# Mutating a nanobody against a bacterial muconolactone isomerase domain protein

The target was a bacterial muconolactone isomerase domain-containing protein, with the sequence: MIFLVVSSPALHRPSEVIEQRKKFWPWAQKQKDSGLAKEFYARTGRGGVGIFDVDSNETLHRLLNEWSEIMPATFEIFPLLDTAQITAFLGSND

The starting binder was a nanobody (VHH), with the sequence: DVQLQESGGGLVQAGGSLRLSCAASGSTSSIYERGWWRQAPGKEREFVARISKGGTTYLADSVKGRFTISIDSAENTLALQMNRLKPEDTAVYYCFATKYREYWGQGTQVTVSS

Predicted structure:
Amino acid sequence: MIFLVVSSPALHRPSEVIEQRKKFWPWAQKQKDSGLAKEFYARTGRGGVGIFDVDSNETLHRLLNEWSEIMPATFEIFPLLDTAQITAFLGSND
Amino acid sequence: DVQLQESGGGLVQAGGSLRLSCAASGSTSSIYERGWWRQAPGKEREFVARISKGGTTYLADSVKGRFTISIDSAENTLALQMNRLKPEDTAVYYCFATKYREYWGQGTQVTVSS
């Protein structure tokens, strides 16, 4: 299951959380290495975006809790279909 | 809590096979992911493979086609079948399981001689 996750971090001056911001990216790379995440981006201004590929809500919940332990945030979560999935769905109407 | 016990490590010649096992005990009913990481001397831990509760598997590119991950839910045992082993596969292999946090085994040594 593919999820787009958009983080909005807690209100801090960007300079006050530099060490937390640095800790995030090794954690993000770990998730990419294990295939739990496809990509991560920094949001222009502040915040982050992650594309997750997980098999359960509980796995996503754990990952977002780990994210928030590094950098407290609120999250918007959007379930996605990749191109192959949506193409197959549309083809089933034939 | 979850306790993890690895077994099946050892010395094998290049091209050979090994099967690692990881027995889980304790509160295992809410484990969502299980898998293997490995660490060669002087290197960082490297992801090997994982399996979700739903049976979805993911393997690192370096082991695809050679390694297979599986779980025997009746025995609560995670397995890693390692075929066509290479000297580069020499490492300590760590079993992991995740619930609200990560649980790790003590590691088992795999040595592949040329």
């Amino acid at each position: 299951m593919i999820f787009l996750v958009v983080s909005s971090p807690a209100l801090h001056r960007p300079s006050e959380v530099i060490e937390q911001r640095k800790k995030f990216w090794p954690w993000a790379q770990k998730q990419k290495d294990s295939g739990l995440a496809k990509e991560f981006y920094a949001r222009t201004g502040r915040g982050g975006v992650g594309i997750f590929d997980v098999d359960s809500n509980e796995t996503l919940h754990r990952l977002l809790n780990e994210w928030s332990e590094i950098m407290p945030a609120t999250f918007e979560i959007f379930p996605l279909l990749d191109t192959a999935q949506i193409t197959a769905f549309l083809g089933s109407n034939d | 809590d979850v306790q993890l016990q690895e077994s099946g490590g050892g010395l094998v010649q290049a091209g050979g096979s090994l099967r690692l096992s990881c027995a889980a005990s304790g509160s295992t009913s809410s484990i969502y992911e299980r898998g293997w990481w490995r660490q060669a001397p002087g290197k960082e831990r490297e992801f090997v493979a994982r399996i979700s509760k739903g049976g979805t598997t993911y393997l690192a590119d370096s082991v695809k086609g050679r390694f297979t991950i599986s779980i025997d839910s009746a025995e609560n045992t995670l397995a890693l079948q390692m075929n066509r082993l290479k000297p580069e596969d020499t490492a300590v292999y760590y079993c992991f399981a995740t619930k609200y946090r990560e649980y790790w085994g003590q590691g088992t040594q795999v040595t592949v001689s040329s």

Residues are numbered sequentially along each chain, not by an antibody scheme. All structures and changes in binding were predicted by computation, and none was confirmed by measurement.

The site on the target comprised helical residues Lys30, Lys32, Asp33, Ser34, Glu58, Thr59, Arg62 and Glu66, strand residues Met1 and Asp53, and loop residues Gly35, Leu36, Asp55 and Ser56. The binder met it with its three complementarity-determining regions (CDRs) and with framework residues Trp37 and Phe47, which lay against target Lys30 and the Asp33–Ser34 pair, respectively. Each round mutated the best design so far, called the baseline.

Round 1. The complex between the target and the Tyr32Trp variant was predicted to hold about as tightly as the baseline complex. In CDR1, Tyr32 had rested against target Glu58, and the larger tryptophan kept that contact while also reaching target Ser56. The position apparently had room for a bigger ring but gained little from it, and the baseline kept its tyrosine.

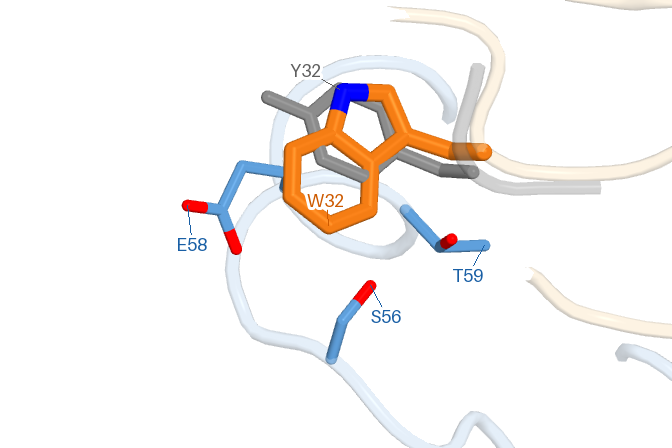
Tyr32Trp near target Ser56, Glu58 and Thr59, with the old side chain in gray, the new one in orange and target residues in blue. The close-ups each come from a single predicted structure, whose polar contacts are dashed; a bond that most other predictions lack is treated as absent in the text.

Round 2. The binder with Tyr32Phe and Glu33Leu was expected to bind the target far less avidly than the baseline. No reliable binding arrangement emerged. Phenylalanine kept the ring that had met target Glu58 but lacked the hydroxyl, while leucine could not replace the hydrogen bond from Glu33 to target Thr59. Either CDR1 change could have been responsible, and both were discarded.

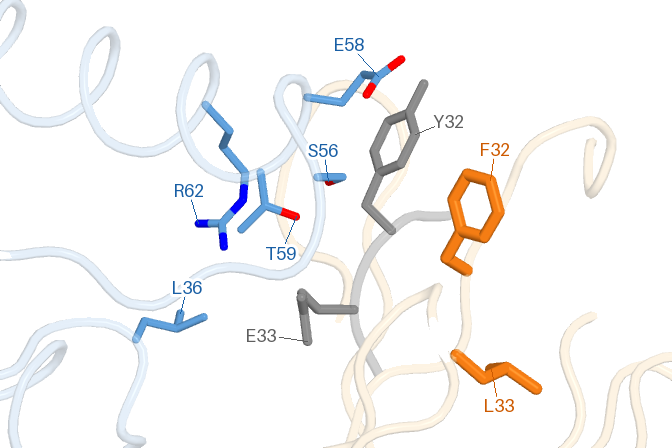
Tyr32Phe and Glu33Leu, laid onto the earlier design's pose, beside target Leu36, Ser56, Glu58, Thr59 and Arg62.

Round 3. When the binder underwent Glu33Leu and Thr56Tyr, its complex was predicted to form far less readily. Its position on the target became uncertain. Besides removing the Glu33 carboxylate, the pair put a bulky ring in CDR2 where Thr56 had hydrogen-bonded to target Asp55. Glu33Leu was common to this round and the last, which made it a suspect without isolating it. The baseline stood.

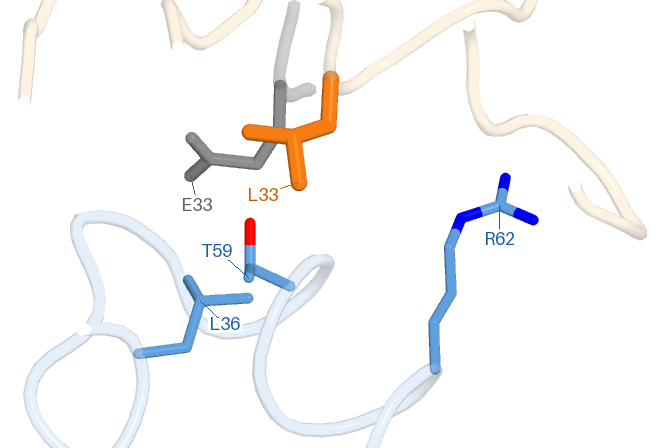
Glu33Leu near target Leu36, Thr59 and Arg62.

Round 4. The Glu102Gln variant gave a complex predicted to be far weaker than that of the baseline. In CDR3, Glu102 had formed a salt bridge with target Lys30 while lying near the like charge of target Glu66. Glutamine, similar in size but neutral, could form no such bridge, and the binder could no longer be placed with certainty. The attraction probably outweighed the repulsion, and glutamate was retained.

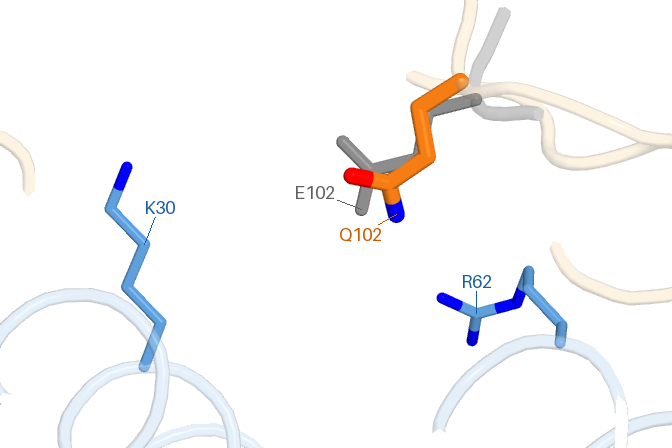
Glu102Gln with target Lys30 and Arg62.

Round 5. With Arg50Asn, the binder was expected to bind far less avidly. From CDR2, Arg50 had hydrogen-bonded to the backbone of target Ser34 and Gly35 and lain against Ser34 and Leu36. The variant had no dependable docking geometry. Asparagine can also donate hydrogen bonds, but was probably too short to reach that backbone, and it was not carried forward.

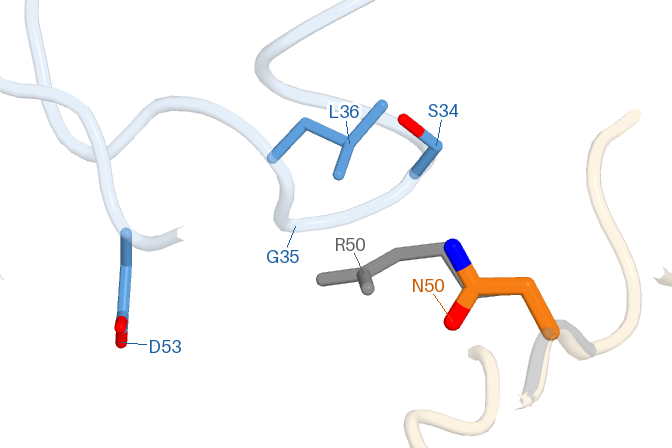
Arg50Asn, laid onto the earlier design's pose, with target Ser34, Gly35, Leu36 and Asp53.

Round 6. After Tyr58Gln, the complex was predicted to form far less readily. The CDR2 tyrosine had covered target Ser34 and Gly35, and without it the binder's placement was unresolved. Glycine leaves the backbone exposed, offering a surface that a flat ring probably fitted better than a flexible amide could. Tyr58 stayed.

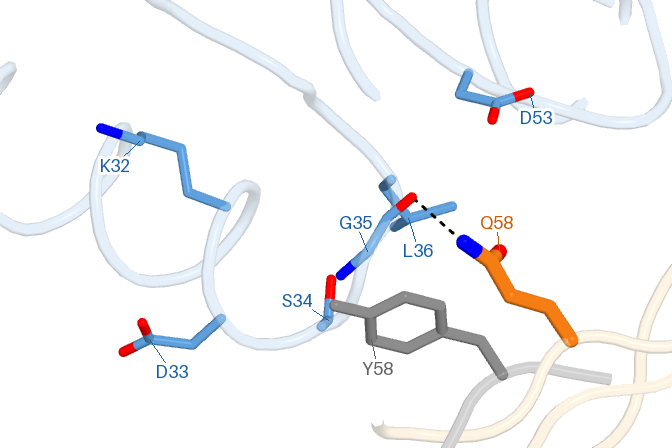
Tyr58Gln beside target Lys32, Asp33, Ser34, Gly35, Leu36 and Asp53.

Round 7. The complex with the Thr56Arg variant was predicted to be far tighter than the baseline complex. Threonine had offered a hydrogen bond to target Asp55, whereas arginine lay against that residue and formed salt bridges with both it and target Asp53. A long, positively charged side chain evidently suited this acidic patch. The variant became the baseline.

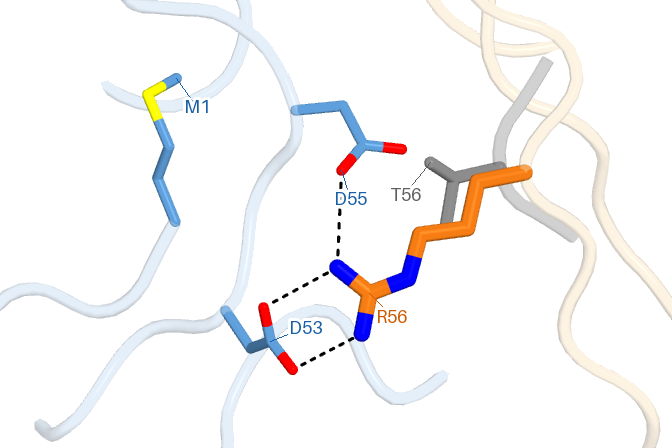
Thr56Arg with target Met1, Asp53 and Asp55.

Round 8. The binder carrying Tyr58Arg and Thr98Gln was expected to bind far less avidly than the baseline. It could not be reliably positioned. The pair removed the ring over target Ser34 and Gly35 and lengthened the CDR3 residue that had rested on target Arg62. The result agreed with a need for the ring at binder position 58, although Thr98Gln may have contributed. Neither was kept.

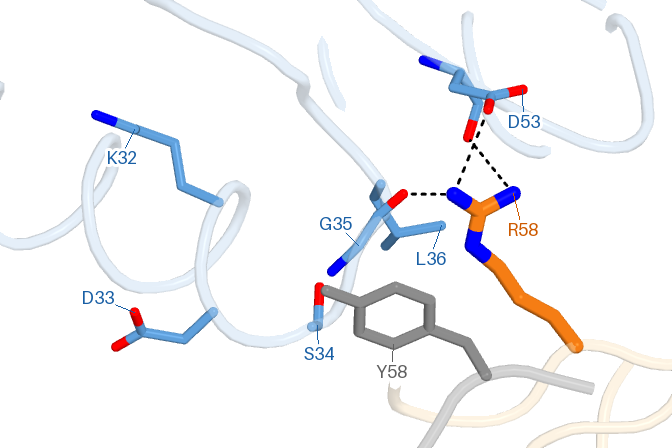
Tyr58Arg near target Lys32, Asp33, Ser34, Gly35, Leu36 and Asp53.

Round 9. When the binder underwent Tyr32Asn and Lys99Arg, its complex was predicted to form less readily. Asn32 only brushed target Ser56, Glu58 and Thr59, in place of tyrosine's firm contact with Glu58. In CDR3, Lys99 had grazed target Arg62, while Arg99 made a backbone hydrogen bond with it and a salt bridge with target Glu58. Binder Tyr100 also gained a hydrogen bond to Glu58, but binder Thr98 lost its contact with Arg62. The new polar bonds apparently did not repay the lost packing, and the pair was dropped.

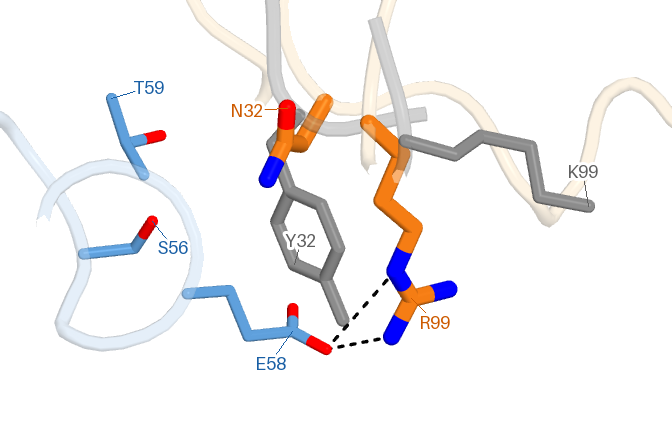
Tyr32Asn and Lys99Arg with target Ser56, Glu58 and Thr59.

Round 10. The Arg56Ser variant was predicted to form a far looser complex than the baseline. Short, neutral serine could not reproduce the salt bridges to target Asp53 and Asp55, and the model settled on no clear arrangement. This mirrored round 7 and supported the inference that reach and positive charge mattered here. Arg56 remained.

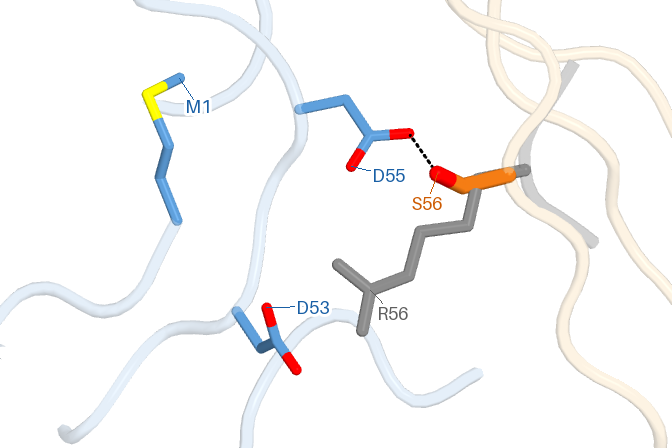
Arg56Ser with target Met1, Asp53 and Asp55.

Round 11. The binder with Gly54Arg and Tyr100Glu was expected to bind more avidly than the baseline. In CDR2, Gly54 had made no lasting contact, whereas Arg54 lay against target Asp55. In CDR3, Glu100 only grazed target Arg62, as tyrosine had. Each mutation placed a charge near an opposite one, which may have helped, but neither formed a salt bridge and the credit could not be divided. Both entered the baseline.

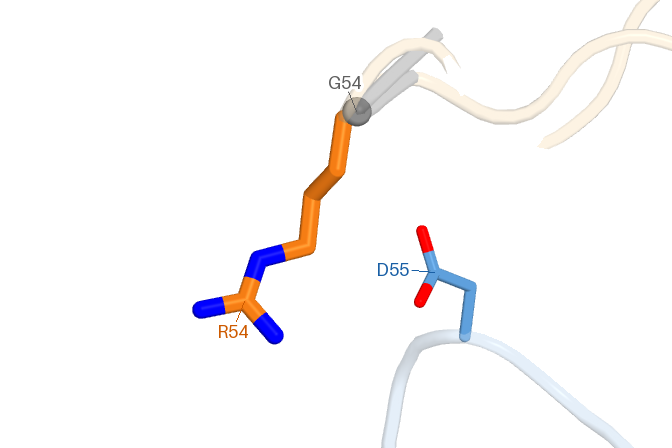
Gly54Arg beside target Asp55.

Round 12. After Phe96Trp, the complex was predicted to form more readily. At the base of CDR3, Phe96 had had no steady contact with the target. Tryptophan just reached target Leu36, and binder Glu33 came to rest against that leucine too. The larger ring may have improved the fit around Leu36, though its own contact was too light to explain much. Trp96 was carried forward.

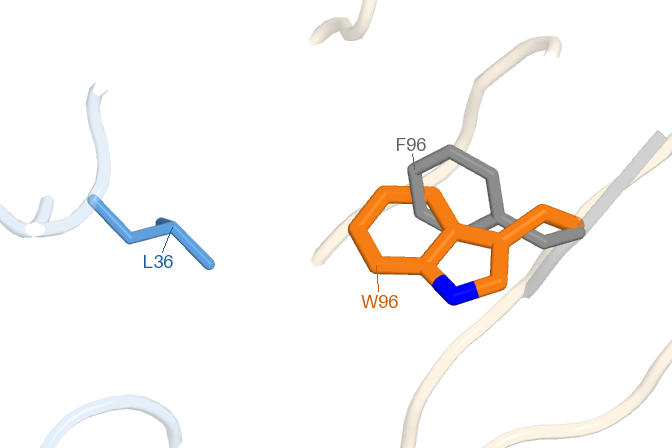
Phe96Trp beside target Leu36.

Round 13. The complex with the Arg50Leu and Lys99Tyr variant was predicted to be far less tight than that of the baseline. No trustworthy orientation was found. Leucine might have suited target Leu36, but its side chain could not replace arginine's hydrogen bonds to the backbone of target Ser34 and Gly35. Lys99 had only skimmed target Arg62, so position 50 was the likelier cause, though this was not isolated. The baseline was unchanged.

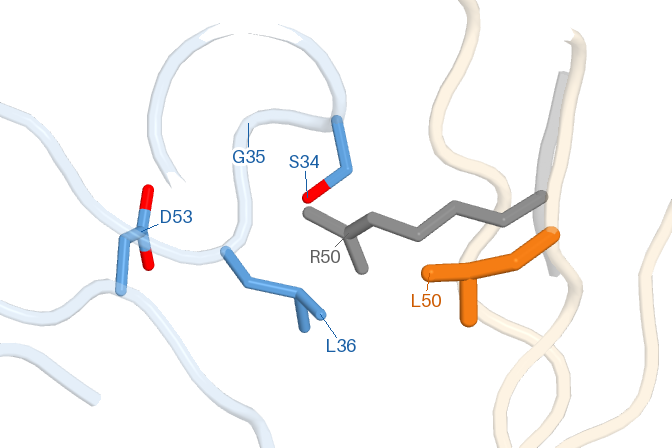
Arg50Leu near target Ser34, Gly35, Leu36 and Asp53.

Round 14. With Tyr32Arg and Arg50Ser, the binder was expected to bind far less avidly. Its placement was again uncertain. Arg32 might in principle have paired with target Glu58, but it displaced the ring there, and Ser50 was probably too short to reach the backbone of target Ser34 and Gly35. Since losing Arg50 alone had been costly in round 5, little could be concluded about Arg32. Both were discarded.

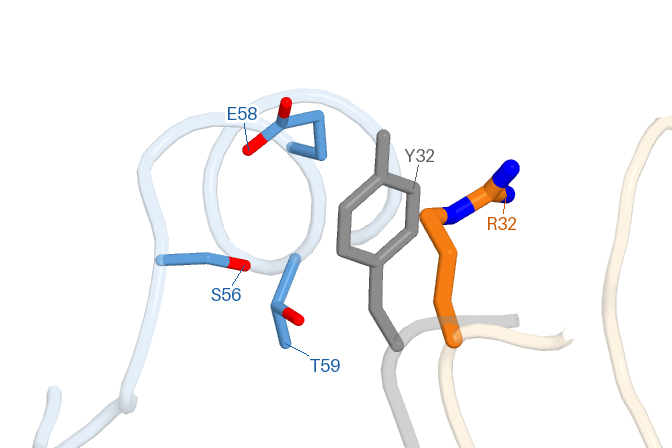
Tyr32Arg near target Ser56, Glu58 and Thr59.

Round 15. When the binder underwent Glu33Leu alone, its complex was predicted to form far less readily. Leucine lay against target Leu36 just as glutamate had, while binder Arg54 lost its contact with target Asp55. Glu33 no longer showed its hydrogen bond to target Thr59 in this baseline, so the contacts did not fully explain so large a loss. Glu33Leu might nonetheless have sufficed to account for rounds 2 and 3. Glutamate was kept.

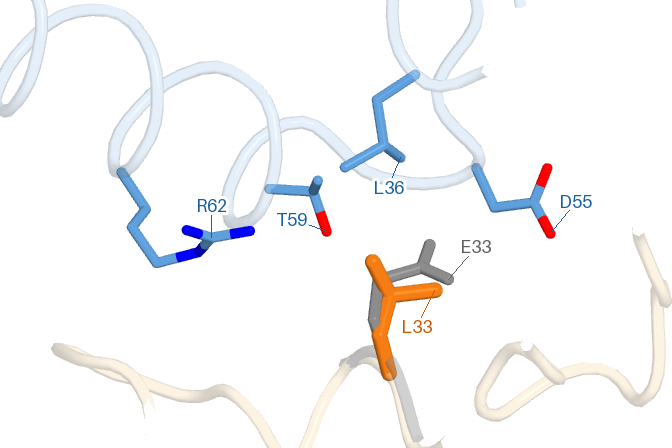
Glu33Leu with target Leu36, Asp55, Thr59 and Arg62.

Round 16. The Thr98Ser variant gave a complex predicted to be about as tight as that of the baseline. Threonine had rested against target Arg62, whereas serine, smaller by a methyl group, hydrogen-bonded to it. One interaction seemingly compensated for the other, and the baseline kept Thr98.

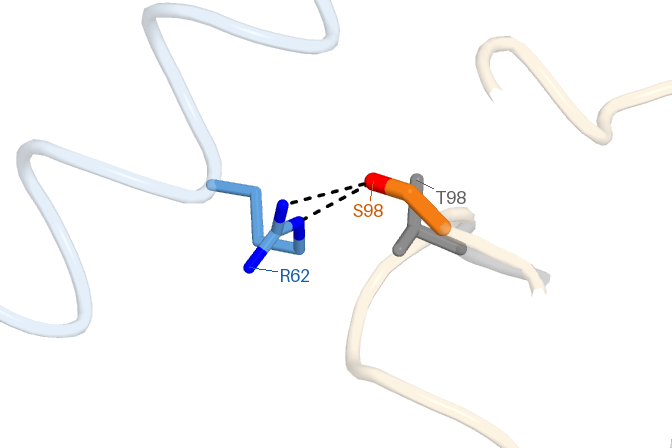
Thr98Ser beside target Arg62.

Round 17. The binder with Tyr32Gly was expected to bind less avidly than the baseline. Removing the side chain abolished the contact with target Glu58 and left only a glancing one with target Thr59. Together with the tolerated tryptophan of round 1, this suggested that a large ring was useful here. The mutation was not adopted.

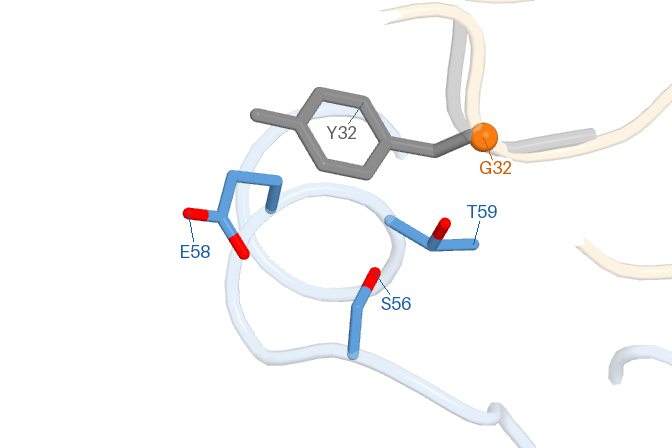
Tyr32Gly with target Ser56, Glu58 and Thr59.

The best design overall was that of round 12, which carried Gly54Arg, Thr56Arg, Phe96Trp and Tyr100Glu. It was predicted to bind far more tightly than the starting nanobody, with a confidently modelled interface. Its sequence was: DVQLQESGGGLVQAGGSLRLSCAASGSTSSIYERGWWRQAPGKEREFVARISKRGRTYLADSVKGRFTISIDSAENTLALQMNRLKPEDTAVYYCWATKEREYWGQGTQVTVSS

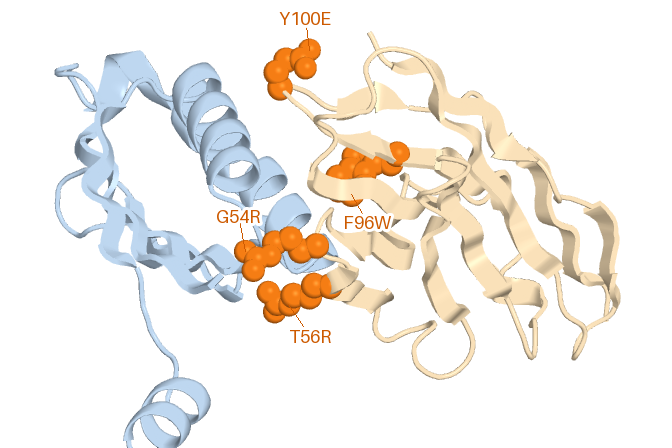
The whole final complex, with the target in pale blue, the binder in pale orange and the side chains that differ from the start as orange spheres.

Against this target, the predictions favored positive charge in CDR2 facing the acidic patch at Asp53 and Asp55. Binder Arg56 gave the largest gain, although only its salt bridge to Asp55 persisted in the final model, and Arg54 helped only as part of a pair with Glu100, as far as was tested. Around target Ser34, Gly35 and Leu36, they favored the long hydrogen-bond donor Arg50, the flat ring of Tyr58 and the bulk of Trp96. They also favored glutamate at binder position 102 opposite target Lys30, and glutamate over leucine at position 33. Tyrosine or tryptophan served at position 32 against target Glu58, and threonine or serine at position 98 against target Arg62. Binder Trp37, Phe47 and Ser52 kept their contacts but were never varied. The changes to avoid, by these predictions, were shortening Arg50 or Arg56, neutralizing Glu102, making position 33 hydrophobic, and giving up the ring at position 32 or 58.